# Shaping a nanobody against DnaC

An exposed β-strand poses a mixed chemical problem: its backbone offers hydrogen bonds in a fixed geometry, while the surrounding side chains may be oily, polar or charged. The site on DNA replication protein DnaC from Chromatiaceae combined such a strand with helices bearing both hydrophobic and charged groups.

Target sequence: MCRGYAQRFEALRQRGSSLLLVGGPGTGKTHLACAILTEVIRTGRTGLLMSISGALRMLRDAYSPVAKRSEIESFALLTTPDLLVLDEVGVAIGTDAKRRAMLFDVLNARYGEMRPTILIGNLTAAEMETYLGERIMDRLLETGSPIVSFTWPSYRRSGCVV

Starting nanobody: QVQLVESGGGLVQPGGSLRLSCAASGFTVSDNEMYWVRQAPGKGPEWLSHMSADGGEKKYTDSVKGRFTISRDNAKNTLYLQMNSLKPDDTAVYYCVAEVQGRYNIEYWGQGTQVTVSS

A model of the two together, with the target as the first chain:
Amino acid sequence: MCRGYAQRFEALRQRGSSLLLVGGPGTGKTHLACAILTEVIRTGRTGLLMSISGALRMLRDAYSPVAKRSEIESFALLTTPDLLVLDEVGVAIGTDAKRRAMLFDVLNARYGEMRPTILIGNLTAAEMETYLGERIMDRLLETGSPIVSFTWPSYRRSGCVV
Amino acid sequence: QVQLVESGGGLVQPGGSLRLSCAASGFTVSDNEMYWVRQAPGKGPEWLSHMSADGGEKKYTDSVKGRFTISRDNAKNTLYLQMNSLKPDDTAVYYCVAEVQGRYNIEYWGQGTQVTVSS
């Protein structure tokens, strides 16, 4: 009947879907993502957790004349793990077209290899859509990628919740 | 705006009982698939119980079957988990989860309530 996230990971993998974790800071998002990653690794699969800004910086640094890794090597580091967890989506490192294109290329390559990605942001589902842009969001809808939203507690004591 | 607020957790001795509540707003509990999920320290989430939208089916994972009961109060728009015969292995953060369909298929989680079972 009820199934753990290990079974949900397998369903995502079969579709090449991603998982979006959204909600306010201090909710259970990071604990949930870390637990999923730990469980996936226990089953003998590979995983990688990093900030989205760190991932994009790694890709950008591949164009440096002093780069330690080629563009191909940097791309492979992000596309090869069975599970990729990108944290801090929507934190103020640029959302320009170049960064979105790099992110789309990573997500699209992972989709083609049936490798799920978890995106985590301290934002609403609508804000995540704005950050990722239409191209990425259209891909996520096409693959049936679920959104998990952690709600904020209400501190209004007036007795009305709008 | 969808909100789920869990309450009723706490410290309890083995063999004790607790009733968790999940107050929902922004959607109707009886119209949606509802779940209780727990996450123990260092473990993945465990989906404990499910109540179908029509309220006709209640399902449980083997580890809690016979000890836990899911229920709801439609007038209060509230989901419940009655937990009896608690064991130290039941120590976890307990989450109320709603699957709400729309343009996106969104799974809403509350902030959770801590349950600690220890002597």

Binding was never measured; every structure and outcome here was computed. Residues are numbered sequentially along each chain, not by an antibody scheme, and belong to the binder unless labelled as the target's.

In the starting model, E107 in CDR3 and framework W109 paired backbone to backbone with target I147, S149 and T151. Each round changed the incumbent, the best design so far, and only improvements were carried forward.

## Round 1

The changes N105->Y/Y108->T replaced a CDR3 asparagine that grazed target I147 and a tyrosine resting on target S149 and T151. Once they were made, the binder was predicted to grip far more loosely than the incumbent. No reliable binding arrangement emerged, so added bulk at 105 could not be separated from the lost ring at 108.

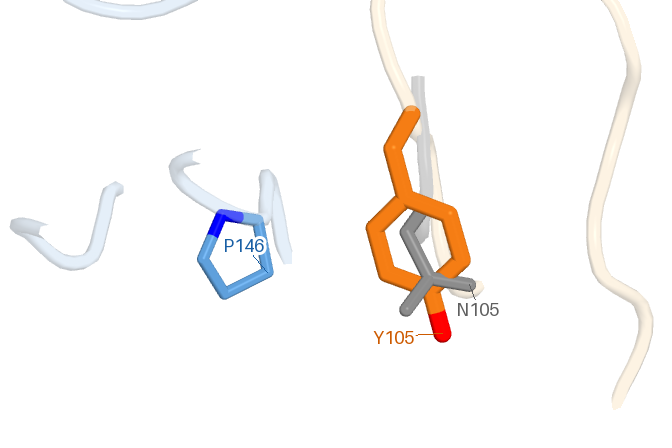
N105->Y near target P146, with the old side chain gray, the new one orange and the target's residues blue. Throughout, dashed lines are the polar contacts of just the one model drawn; a bond that most other predictions lack is treated as absent in the text.

## Round 2

Y104->D replaced a CDR3 ring that hydrogen-bonded to target E129 and lay against target M137, L141 and I147. Introducing it left predicted binding roughly intact, and the incumbent stayed. Aspartate made no lasting contact, suggesting that tyrosine had contributed less than its contacts implied.

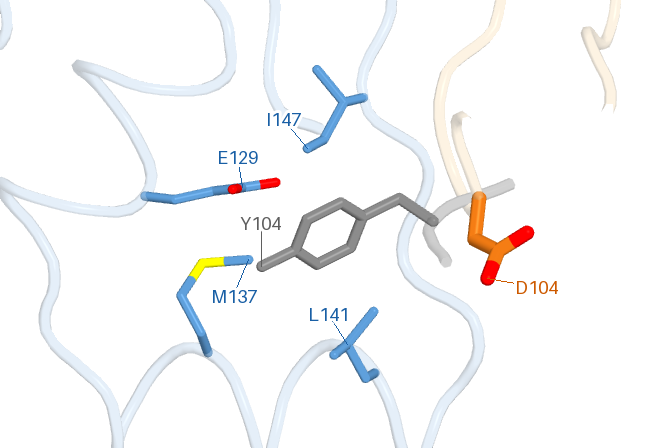
Y104->D beside target E129, M137, L141 and I147.

## Round 3

K58->T altered a CDR2 lysine with no stable target contact. The prediction was that, if it were made, binding would probably be about the same. Threonine also made no lasting contact, a likely reason for the indifference, although W47 lost touch with target C2. The change was not kept.

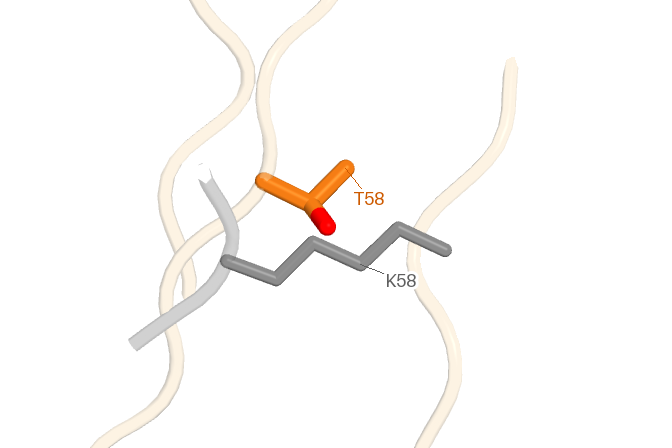
K58->T, with no target residue close enough to draw.

## Round 4

I106->P/Y108->L changed both neighbours of E107: isoleucine had touched target I147, and tyrosine target S149 and T151. The main finding was that the pair greatly weakened the modelled interaction. The binder could not be placed with confidence. Proline may have distorted the strand pairing, but its effect was not isolated.

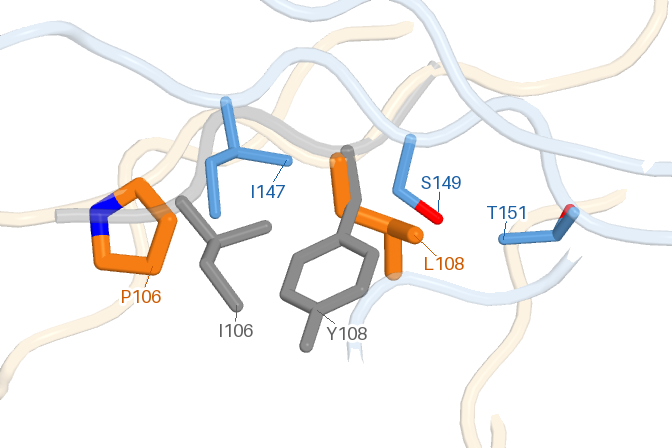
I106->P/Y108->L laid onto the earlier design's pose, with target I147, S149 and T151.

## Round 5

Y104->W/N105->R enlarged the ring beside target E129, M137, L141 and I147, and replaced the asparagine grazing target I147. This binder was expected to bind more avidly than the incumbent, and succeeded it.

W104 lacked the hydrogen bond to target E129 but reached target L140, while R105 formed a backbone hydrogen bond with the backbone of target I147. Framework contacts with target C2, L32 and V148 were lost. Fuller hydrophobic coverage, longer strand pairing or both could explain the gain.

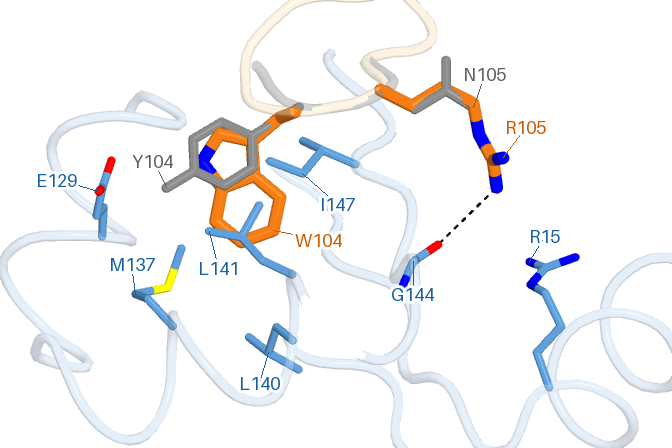
Y104->W/N105->R among target E129, M137, L140, L141 and I147.

## Round 6

R103->T replaced a CDR3 arginine that formed a salt bridge with target E129. With this change made, the predicted grip was far looser than the incumbent's. T103 leaned on target L141, and W104 gained a hydrogen bond to target E129 and contact with target S145. These apparently could not substitute for the long, charged arginine.

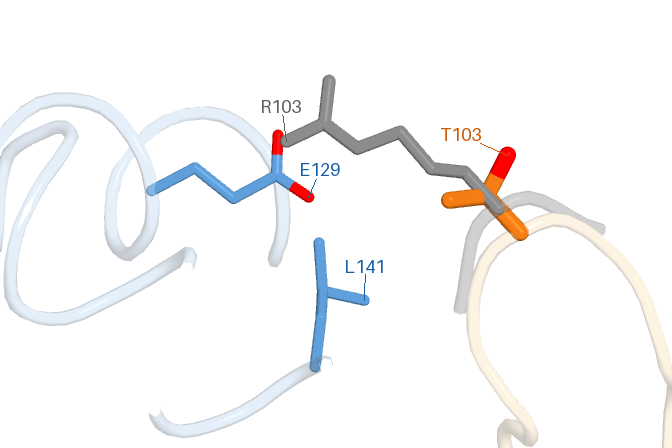
R103->T near target E129 and L141.

## Round 7

W104->F/R105->P changed the ring covering target M137, L140, L141 and I147, and the residue paired with target I147. Introducing them sharply lowered computed binding. F104 fell short of target L140, and P105, which has no amide hydrogen to donate, lost the backbone bond. Either loss might have been responsible.

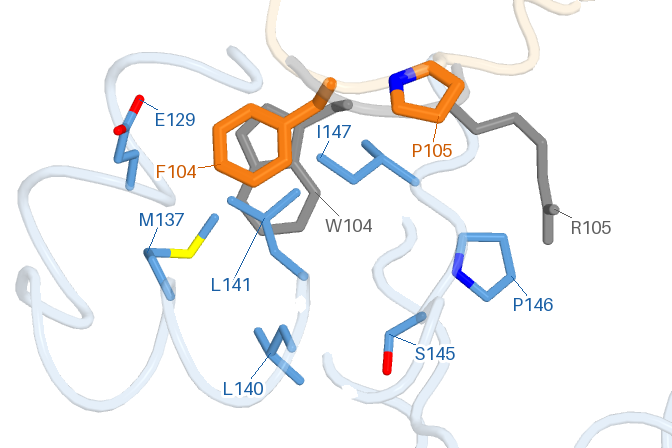
W104->F/R105->P with target M137, L140, L141 and I147.

## Round 8

H50->Y/R103->K altered a CDR2 histidine touching target M1 and the arginine paired with target E129. Were both made, the model indicated, binding would probably be severely compromised. Y50 only brushed target M1, while K103 kept the salt bridge. Lysine may have been a poor stand-in for arginine's broad guanidinium group, or the damage may have arisen at 50.

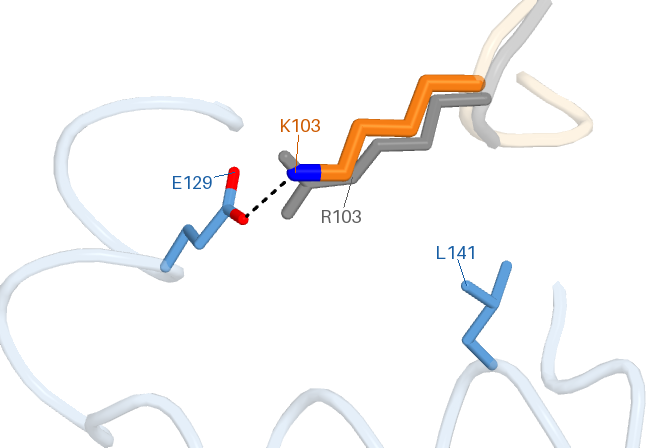
R103->K beside target E129 and L141.

## Round 9

I106->V/E107->D shortened two side chains. I106 had rested on target I147; E107 had paired with the target strand, touched target V148 and formed a salt bridge with target R8. What mattered was that the changes weakened the predicted interaction. All those contacts survived, but the binder shifted, perhaps to accommodate the shorter reach.

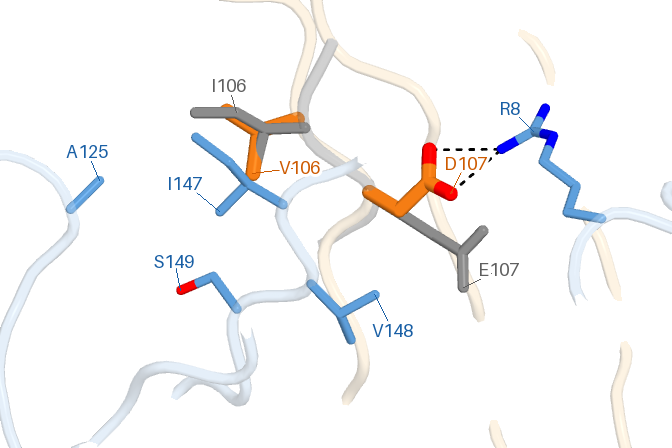
I106->V/E107->D with target R8, I147, V148 and S149.

## Round 10

Y108->L alone replaced the ring lying on target S149 and T151. The resulting binder was expected to bind far less avidly than the incumbent. Leucine scarcely reached either residue, and its branched hydrocarbon was probably a poor match for their hydroxyl groups.

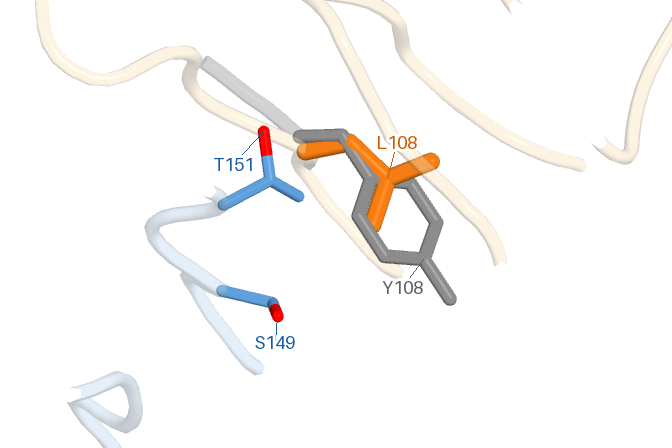
Y108->L facing target S149 and T151.

## Round 11

K59->N/W104->L replaced a CDR2 lysine without lasting target contact and the tryptophan on the target's hydrophobic patch. Once both were made, the modelled binder held on far more loosely than the incumbent. N59 made no stable contact either, while L104 touched target E129, M137, L141 and I147 but missed target L140. The smaller side chain at 104 was the likelier cause, though it was not tested alone.

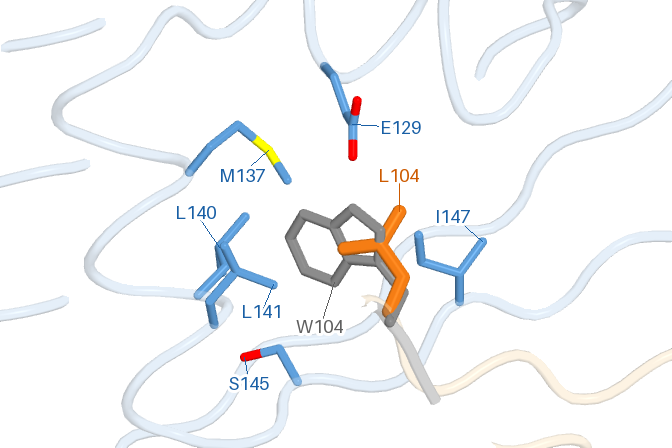
W104->L among target E129, M137, L140, L141 and I147.

## Round 12

Y108->Q put an amide in place of the ring on target S149 and T151. Introducing it raised predicted binding, and this design became the incumbent.

Q108 hydrogen-bonded to both target residues, including the backbone of target S149, and W104 gained a hydrogen bond to target E129. Glutamine both donates and accepts hydrogen bonds, so it probably satisfied polar groups that tyrosine had merely covered and leucine had hardly reached.

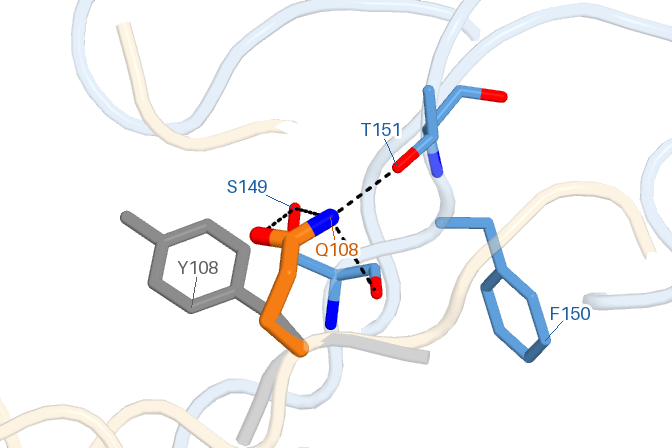
Y108->Q with target S149, F150 and T151.

## Round 13

W104->L/Q108->Y replaced the indole spanning target E129 and the hydrophobic patch, along with the glutamine bonded to target S149 and T151. If both were made, binding would probably be badly compromised, according to the prediction. L104 touched only target L141 and I147, Y108 made contact without hydrogen bonds, and R103 left target L141. Losses at both sites plausibly contributed.

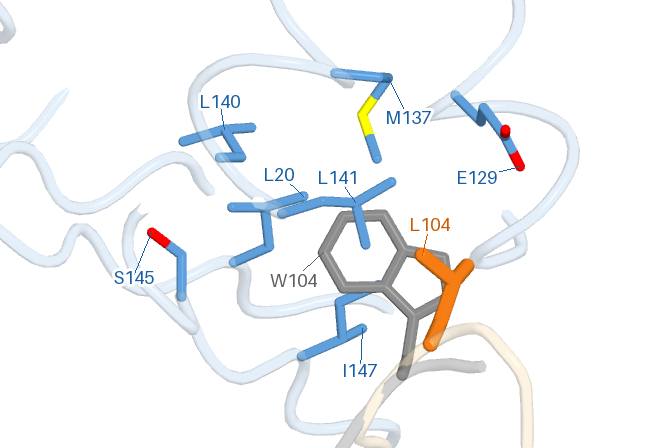
W104->L near target E129, M137, L140, L141 and I147.

## Round 14

R103->M/W104->R removed the arginine contacting target E129 and L141 and put another where tryptophan had covered the patch. The essential result was a much weaker computed interaction. R104 took over the salt bridge but missed target M137 and L140, M103 only grazed target L141, and W47 lost target R3. Pairing the charge was apparently not enough.

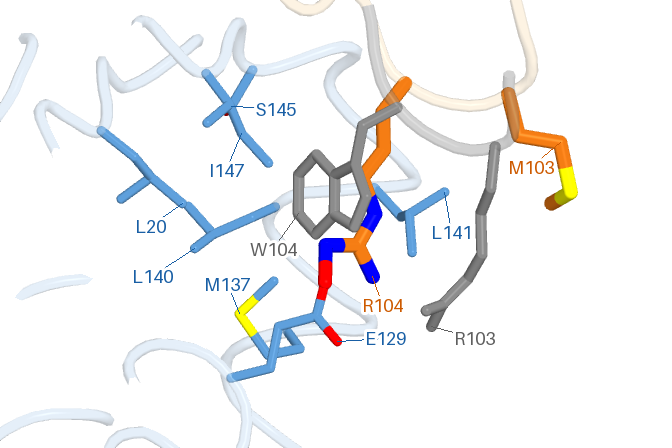
R103->M/W104->R with target E129, M137, L140, L141 and I147.

## Round 15

Y35->I replaced a CDR1 tyrosine lying against target M1. This binder was predicted to bind far less avidly than the incumbent. Isoleucine still touched target M1, so the local contacts did not explain the drop. W104 lost its hold on target E129, hinting at an indirect effect.

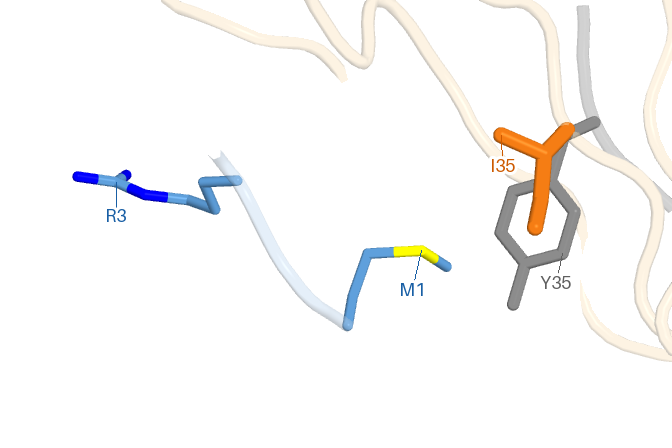
Y35->I near target M1 and R3.

## Round 16

Q101->R/G102->T changed two CDR3 residues without stable target contacts. Once they were made, the binder was predicted to grip more tightly than the incumbent, and both were kept. Neither new residue made a lasting contact to explain the gain. Replacing glycine might have stiffened the loop, or the added charge might have helped.

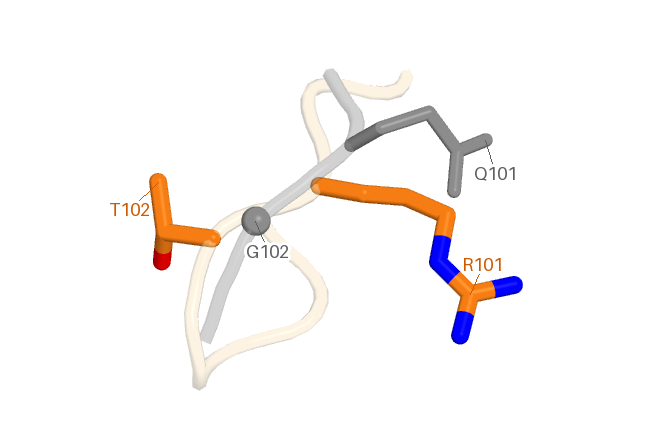
Q101->R/G102->T, with no target residue near enough to show.

## The resulting design

The best design carried Q101->R/G102->T/Y104->W/N105->R/Y108->Q. It was predicted to bind far better than the start, with a confidently modelled interface.

Final sequence: QVQLVESGGGLVQPGGSLRLSCAASGFTVSDNEMYWVRQAPGKGPEWLSHMSADGGEKKYTDSVKGRFTISRDNAKNTLYLQMNSLKPDDTAVYYCVAEVRTRWRIEQWGQGTQVTVSS

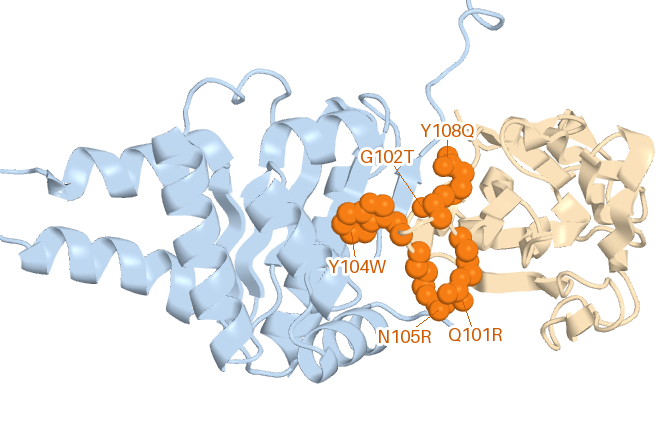
The final complex, with the target pale blue, the binder pale orange and side chains differing from the start as orange spheres.

## What this target wants

The predictions favored backbone pairing from R105, E107 and W109 to target I147, S149 and T151. Beside that strand, they favored glutamine at 108 for target S149 and T151, and tryptophan at 104, the only residue tried there that reached target L140. Complementary charges flanked these contacts: R103 met target E129, E107 met target R3 and R8, and E99 met target R3. Near target M1, the favored design retained Y35 and H50, while R101 and T102 helped as a pair without steady contact.

The predictions disfavored threonine at 103, leucine at 108 and isoleucine at 35, each tested alone. Combined changes also cautioned against proline at 105 or 106, shortening 106 and 107 together, and giving up W104 once it was installed.